The target is a resolvase/recombinase from Enterobacterales, possibly a single domain of it.

Target sequence: MALLGYARVSTSQQKLDIQIASLKQAGVREDRIFTDKMTGKTDDREGLKKLLARAERDDTIICTKMDRLGRNTADMIKIVDNCYKKGIPLRFLDNHLSTEGIAESI

Starting nanobody, numbered sequentially along the chain: EVQLQESGGGLVQAGGSLRLSCAASGSISGYDIMGWYRQAPGKQREVVAVIKSDGITDYVDSVKGRFTISRDNAKNTVYLQMNSLKPEDTAVYYCNVIRLRRFVRREWGKGTLVTVSS

Modelled complex:
């Protein structure tokens, strides 16, 4: 069981460093923090792809906000659903949100 | 917790339109994201369209420009207008609502079948 972190910005290294510091404060080792800088020219998120390939059942993925995970809400939901099916909890620090206790009507 | 019931599904020819409705048993104003998913035969259930509590909508690429999600909080109902339907849109369509409070909570409808013939 490992804590994995994800941080993403469009261009600002300073804003990226703030996210990384928050992840470290939450207990994520620096070598387990994956990052992306998304310019307007590409949707390729190599940091996120490596994180998702690395993550295993009972690992926990930590981000500062949900909007770091996806390009939009639909994309974010796809990522959350995939992690849920694999048994990988997600935590979002800024609003203290976790998928560990997902309650569903089904 | 609310109960959700979809309606409006059916058989339609390619190029046609359908409007799906999702009636909630109670207030949906306390939920953060409302949405429509679909599950085609032999495939995983996938998100189609979402609307956030602030009114922002998002769509998967395959339906952009053809589908429109909307809601009516006074009627506790979420809608999916589906235009220019294609055979690949054939699926069971589910609505859901999501609450983002400490723990993610999702409520699902029972689904309504949409069949698009060529």
């Amino acid at each position: 069981m490992a804590l994995l972190g994800y941080a993403r910005v469009s261009t600002s290294q300073q804003k990226l460093d703030i996210q990384i510091a928050s992840l470290k404060q939450a207990g994520v080792r620096e070598d387990r923090i994956f990052t992306d800088k998304m310019t307007g020219k590409t949707d390729d998120r190599e940091g996120l792809k490596k994180l998702l390939a690395r993550a295993e059942r009972d690992d926990t993925i930590i981000c500062t906000k949900m909007d770091r995970l996806g390009r939009n809400t639909a994309d974010m939901i796809k990522i959350v659903d995939n992690c849920y099916k694999k048994g990988i909890p997600l935590r979002f620090l800024d609003n203290h949100l976790s998928t560990e206790g997902i309650a569903e009507s089904i | 917790e609310v109960q959700l019931q979809e309606s409006g599904g059916g058989l339609v020819q390619a190029g046609g339109s359908l409007r799906l409705s999702c009636a909630a048993s109670g207030s949906i104003s306390g939920y953060d994201i409302m949405g429509w998913y679909r599950q085609a035969p032999g495939k995983q259930r996938e998100v189609v369209a979402v609307i956030k509590s602030d009114g922002i909508t998002d769509y998967v690429d395959s339906v952009k420009g053809r589908f429109t999600i909307s809601r009516d909080n006074a009627k506790n109902t979420v809608y999916l207008q589906m235009n220019s339907l294609k055979p690949e849109d054939t699926a069971v369509y589910y609505c859901n609502v999501i609450r983002l409070r400490r723990f993610v909570r999702r409520e699902w409808g029972k689904g309504t079948l949409v069949t698009v013939s060529s």

Every structure and outcome here is a computer model's prediction about the interface, and none was measured in a lab.

What does tyrosine in place of the binder's Phe103 do? It is predicted to be neutral, so the starting design stays. Phe103, in the CDR3 loop, rests against the target's Ser98. Tyrosine keeps that contact and also reaches the target's Glu100. The two side chains share an aromatic ring and differ only by a hydroxyl, which seems to be tolerated without adding anything useful.

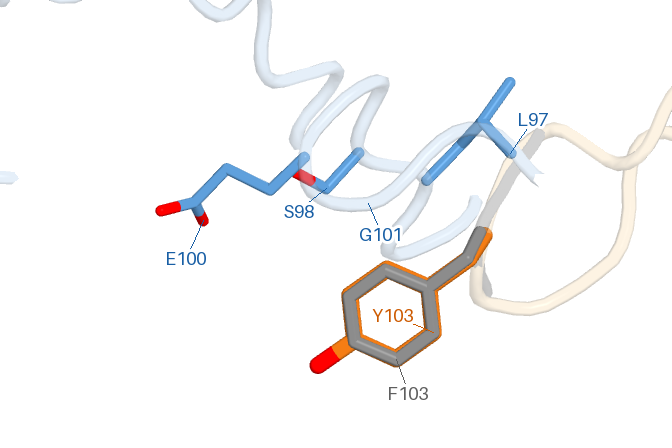
Tyrosine (new, orange) in place of the binder's Phe103 (old, gray), with the target's Leu97, Ser98, Glu100 and Gly101 in blue. Here and below, any dashes link polar atoms that lie close in one sampled model; the text goes by what most predictions agree on, which may be fewer bonds.

How about phenylalanine in place of Leu100, also in the binder's CDR3? This mutant ranks worse and is dropped. Leucine lies against a hydrophobic patch formed by the target's Met66 and Leu97. With phenylalanine, the model cannot place the binder reliably, so there are no new contacts to compare. Both residues are nonpolar, which suggests a problem of shape: a broad, rigid ring may not fit where leucine does.

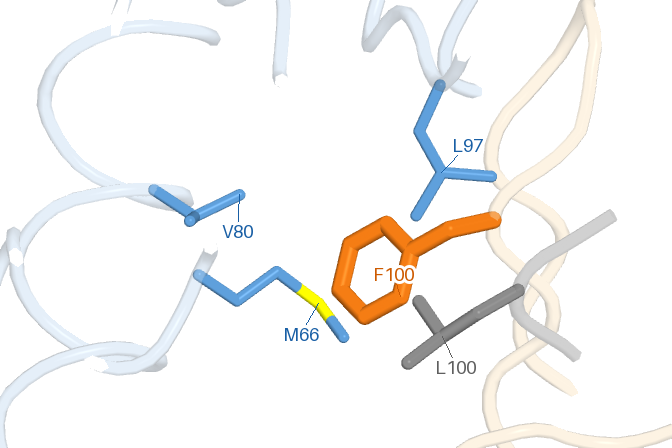
Phenylalanine in place of the binder's Leu100, near the target's Met66, Val80 and Leu97.

What happens with serine in place of the binder's Phe103? Computed binding goes down sharply, and phenylalanine stays. The ring had covered the target's Ser98, and without it no dependable arrangement of the complex emerges. Since tyrosine is accepted here and small, polar serine is not, the position probably needs a large ring, either to bury surface or to support the shape of the loop.

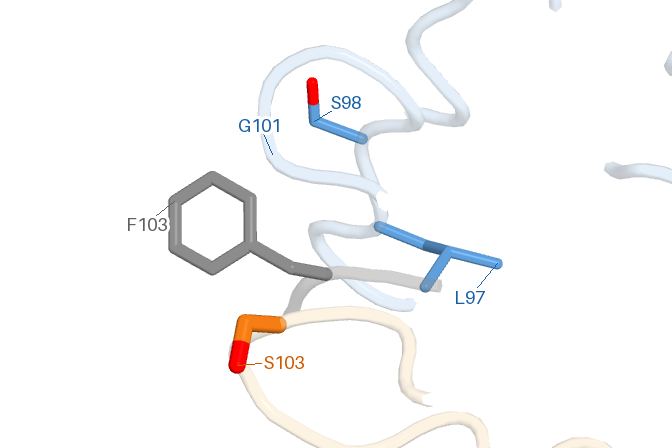
Serine in place of the binder's Phe103, overlaid on the earlier design's pose with the target's Leu97, Ser98 and Gly101.

How does aspartate in place of the binder's Val104 fare? It is expected to hurt and is not kept. This CDR3 valine nestles among the target's Leu97, Thr99 and Ile102, while its backbone hydrogen-bonds to that of the target's Ser98. Aspartate holds no consistent contact with the target, and the binder moves. The binder's Phe103 now meets the target's Val80, but its Gln44 and Asp58 lose their hydrogen bonds to the target's Lys85 and Thr73, and its Leu100 leaves the target's Leu97. The likely cause is the cost of burying a charge in largely nonpolar surroundings.

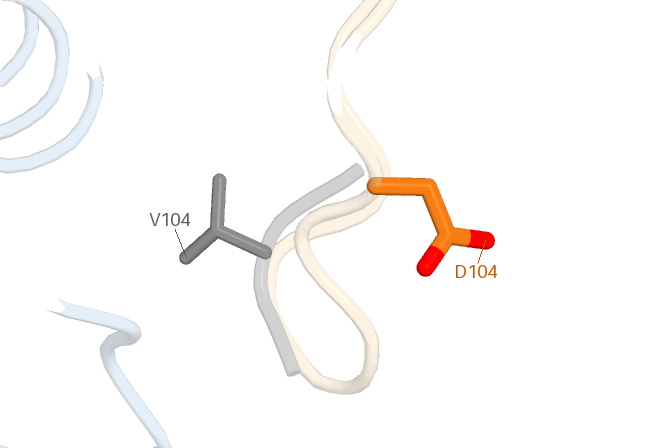
Aspartate in place of the binder's Val104, with the old binder overlaid on the new pose and no target residue near enough to draw.

What comes of tyrosine in place of Arg102 in the binder's CDR3? The replacement is predicted to be strongly deleterious, so arginine remains. Arg102 forms a backbone-to-backbone hydrogen bond with Ser98, on a strand of the target, whereas the mutant's position on the target is uncertain. Tyrosine could in principle make the same backbone bond, so the contacts do not explain the loss.

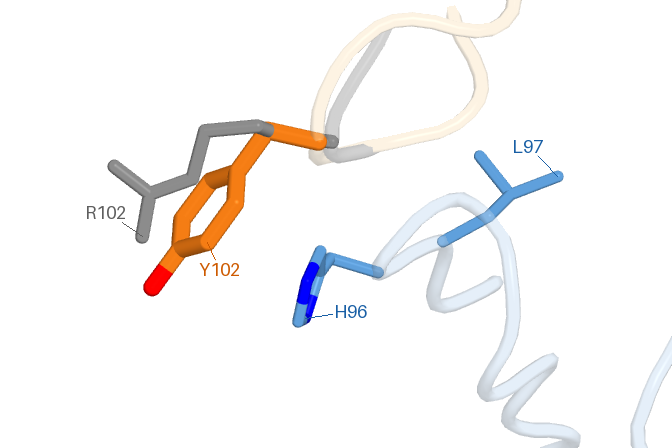
Tyrosine in place of the binder's Arg102, beside the target's His96 and Leu97.

And alanine in place of the binder's Leu100? It ranks far worse and is discarded. Leucine's contact with the target's Met66 and Leu97 gives way to a complex the model cannot settle on. Alanine's methyl group is presumably too short to reach that patch. Together with the phenylalanine mutant, this suggests that the site favors a medium-sized aliphatic side chain.

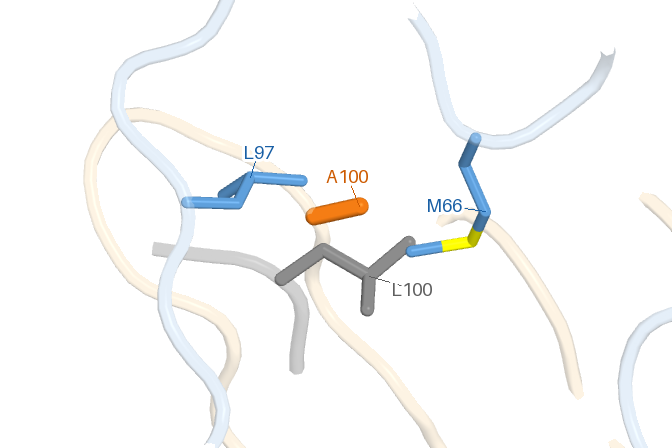
Alanine in place of the binder's Leu100, with the target's Met66 and Leu97.

What is the effect of methionine in place of the binder's Val104? Computed binding goes up, and this mutant becomes the best design so far. Valine touched the target's Leu97, Thr99 and Ile102. Methionine keeps the contact with Thr99 and the backbone bond to the target's Ser98, and it extends to Val80 on a target helix. In the binder's framework, Tyr37 also comes to rest against the target's Ile77. A longer, flexible, nonpolar chain can probably reach deeper into this hydrophobic hollow than valine can.

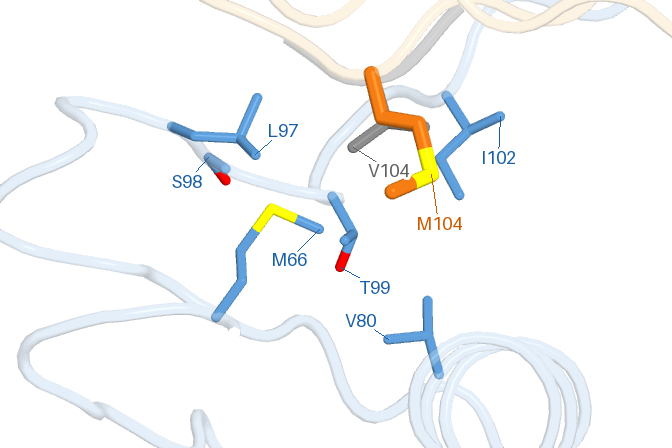
Methionine in place of the binder's Val104, among the target's Met66, Val80, Leu97, Ser98, Thr99 and Ile102.

With Met104 carried forward, what does isoleucine in place of the binder's Arg106 do? It is expected to hurt badly and is set aside. This CDR3 arginine forms salt bridges with the target's Asp81 and Glu104, and its backbone hydrogen-bonds to the target's Ala103 and Ser105. The mutant yields no trustworthy binding arrangement. Isoleucine is short and has no polar group, so it plausibly leaves those acidic side chains without a partner.

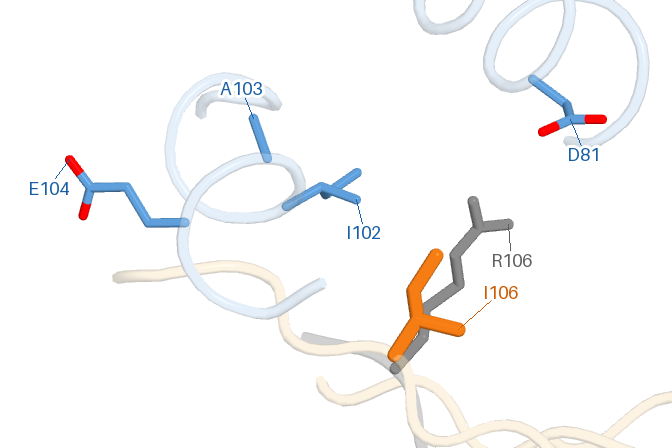
Isoleucine in place of the binder's Arg106, near the target's Asp81, Ile102, Ala103 and Glu104.

What about tyrosine in place of the binder's Arg101? Computed binding is essentially unchanged, and the replacement is not adopted. Although it sits in CDR3, Arg101 only grazes the target's His96 and Leu97, and tyrosine just brushes Leu97. With so little contact either way, trading a positive charge for a ring appears to matter little.

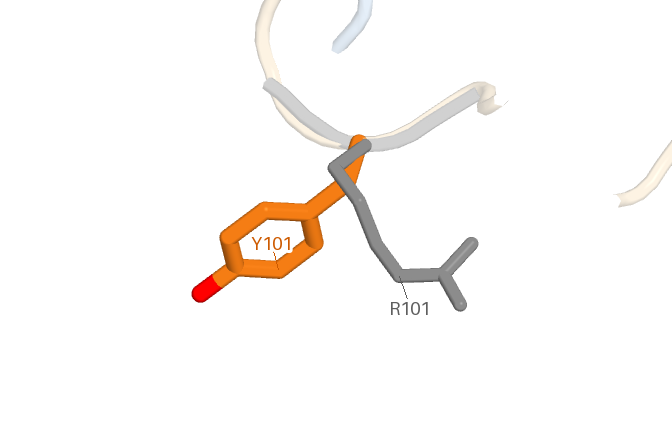
Tyrosine in place of the binder's Arg101, with no target residue within drawing range.

How does the design respond to methionine in place of the binder's Arg106? The mutant ranks far worse, and arginine stays. The salt bridges to the target's Asp81 and Glu104 disappear, and methionine makes only glancing contact with the target's Ile102 and Glu104. Farther away, the binder's Ile33 in CDR1 loses the target's Ile77, and its framework Gln44 lets go of the target's Lys85. Methionine has much of arginine's length and flexibility, so the missing feature is probably a tip that can donate a hydrogen bond.

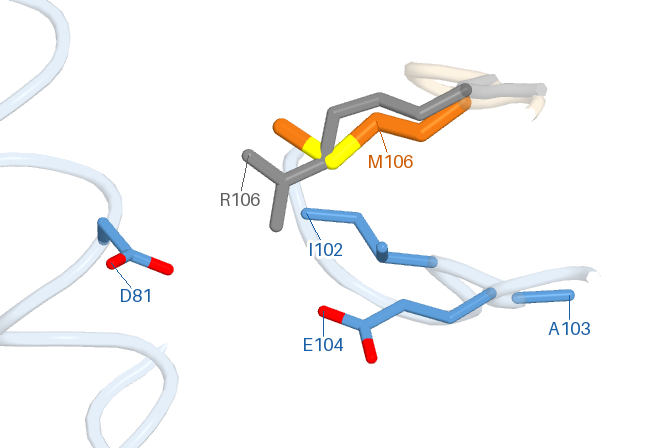
Methionine in place of the binder's Arg106, with the target's Asp81, Ile102, Ala103 and Glu104.

What does tyrosine in place of the binder's Phe103 do now that Met104 is next door? It is again predicted to be neutral, and phenylalanine is retained. As before, either ring lies on the target's Ser98, and tyrosine also touches the target's Glu100. An added contact does not necessarily improve a design, and here the ring itself seems to do the work.

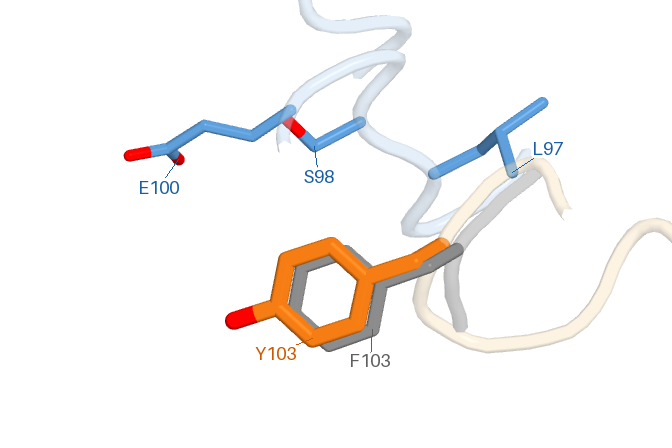
Tyrosine in place of the binder's Phe103, alongside the target's Leu97, Ser98 and Glu100.

What follows from isoleucine in place of Val50 in the binder's CDR2? Computed binding goes down, so valine is kept. In the best design so far, Val50 sits against Thr73 and Ala74 on a target helix. Isoleucine touches only Thr73, and the binder's Ile33 loses its contact with the target's Ile77. The fit may already be snug enough that one extra carbon nudges the helix and the binder apart.

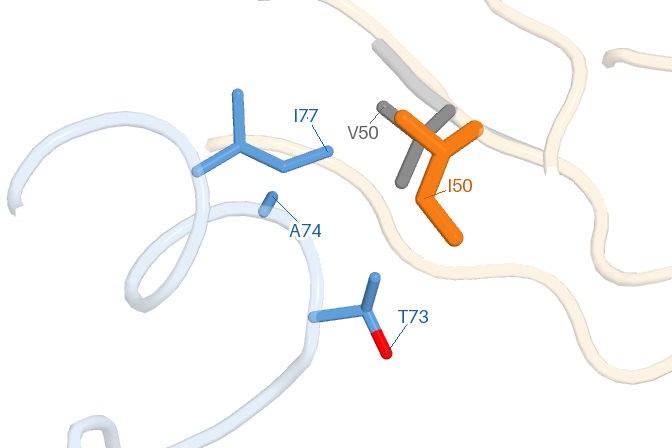
Isoleucine in place of the binder's Val50, by the target's Thr73, Ala74 and Ile77.

How does isoleucine in place of the binder's Met104 compare? It is predicted to be deleterious, and methionine remains. The backbone bond to the target's Ser98 survives, but the side-chain contacts with the target's Val80 and Thr99 do not. The binder's Val50 picks up the target's Ile77, while its Phe103 comes off Ser98. Like valine, isoleucine branches next to the backbone, and it probably lacks the reach of methionine's unbranched chain.

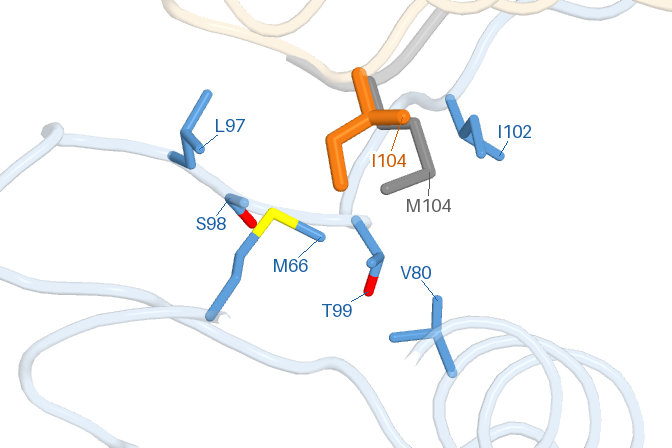
Isoleucine in place of the binder's Met104, among the target's Met66, Val80, Leu97, Ser98, Thr99 and Ile102.

What results from tyrosine in place of the binder's Arg106? It is expected to help, and the mutant, which carries both Met104 and Tyr106, takes over as the best design so far. Arginine's salt bridges to the target's Asp81 and Glu104 are gone. Tyrosine instead hydrogen-bonds to Asp81, lies against the target's Ile102 and keeps a backbone bond to the target's Ser105. The binder's Tyr37 leaves the target's Ile77 to rest against Asp81 and hydrogen-bond with it, and the binder's Phe103 gains the target's Glu100. A positive charge thus seems unnecessary here. Tyrosine's advantage may be that it offers a donor for the acid along with a ring for the nonpolar surface beside it.

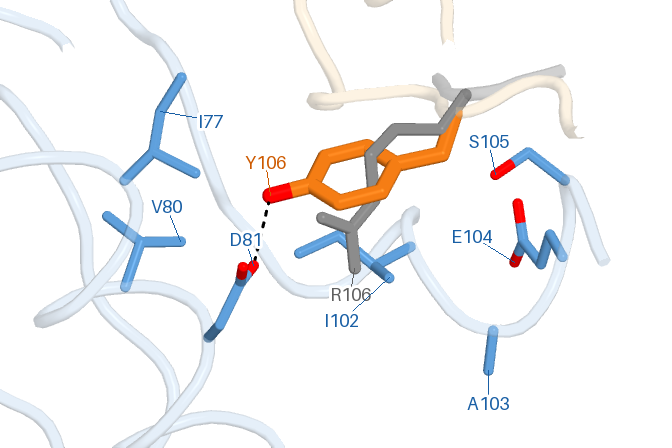
Tyrosine in place of the binder's Arg106, with the target's Ile77, Val80, Asp81, Ile102, Glu104 and Ser105 among the residues drawn.

What happens with leucine in place of the binder's Tyr106? Computed binding goes down steeply, and tyrosine stays. Tyrosine engaged the target's Asp81, Ile102 and Ser105, but with leucine the model finds no convincing placement for the binder. Leucine might cover Ile102, yet its side chain cannot hydrogen-bond to Asp81. Isoleucine and methionine share that limitation, which supports the idea that this position needs a donor.

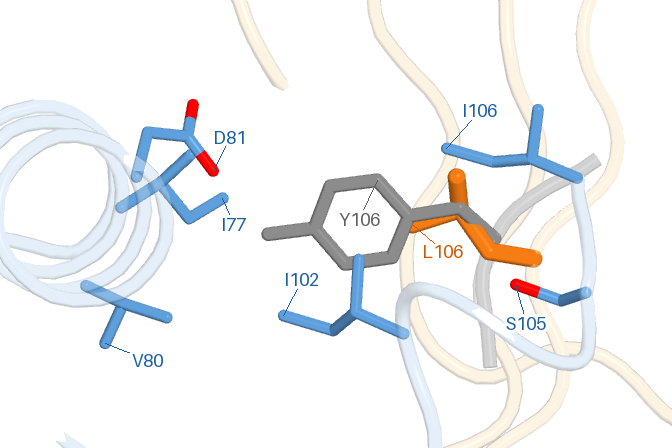
Leucine in place of the binder's Tyr106, overlaid on the earlier design's pose with the target's Ile77, Val80, Asp81, Ile102, Ser105 and Ile106.

And phenylalanine in place of the binder's Met104? It ranks far worse and is not carried forward. In the best design so far, methionine contacts the target's Met66, Val80, Leu97 and Thr99, and its backbone bonds to the target's Ser98 and Ile102. Phenylalanine retains only the contact with Val80. Its rigid ring may be too bulky to enter the hollow while the backbone stays paired with the target.

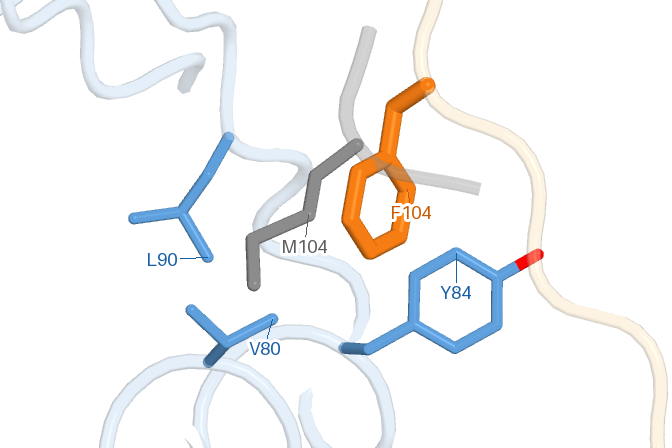
Phenylalanine in place of the binder's Met104, with the old binder overlaid on the new pose and the target's Val80, Tyr84 and Leu90 drawn.

Which design comes out best overall? It is the one with methionine in place of Val104 and tyrosine in place of Arg106. It ranks far better than the starting nanobody, and its interface is predicted with confidence.

Final sequence: EVQLQESGGGLVQAGGSLRLSCAASGSISGYDIMGWYRQAPGKQREVVAVIKSDGITDYVDSVKGRFTISRDNAKNTVYLQMNSLKPEDTAVYYCNVIRLRRFMRYEWGKGTLVTVSS

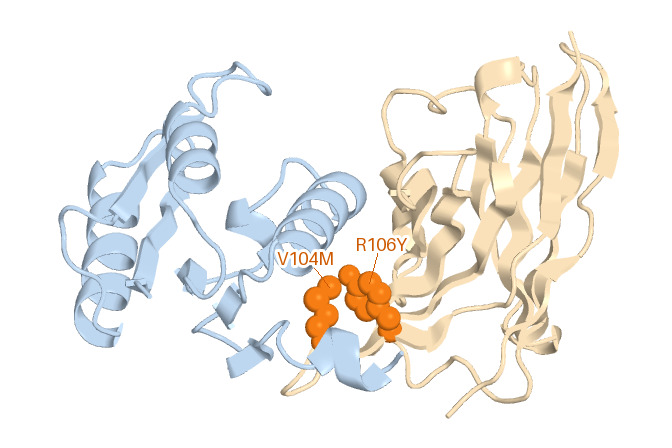
The whole final complex, with the target in pale blue, the binder in pale orange and the side chains that differ from the start as orange spheres.

So what does this target want from a binder? The predictions favor a CDR3 that pairs its backbone with the target's Ser98, through binder positions 102 and 104, and fits its side chains closely to the surface nearby. Position 104 does best with methionine, which is long, flexible and nonpolar, in the hollow lined by the target's Met66, Val80, Leu97 and Thr99. Position 106 favors a hydrogen-bond donor that reaches the target's Asp81, with tyrosine ahead of arginine. Position 100 prefers leucine against the target's Met66 and Leu97, and position 103 an aromatic ring over Ser98. Arginine is favored over tyrosine at 102, while 101 accepts either.

Outside CDR3, the modelled binder holds the target's helical stretch from Thr73 to Lys85 with the nonpolar Ile33, Val47 and Val50, and with hydrogen bonds from Tyr37, Gln44 and Asp58. Of these, only Val50 is tested, and the slightly larger isoleucine ranks worse there. The predictions also argue against a negative charge, a branched chain or a bulky ring at binder position 104, a purely nonpolar side chain at 106, a small polar one at 103, and either shrinking or enlarging the leucine at 100.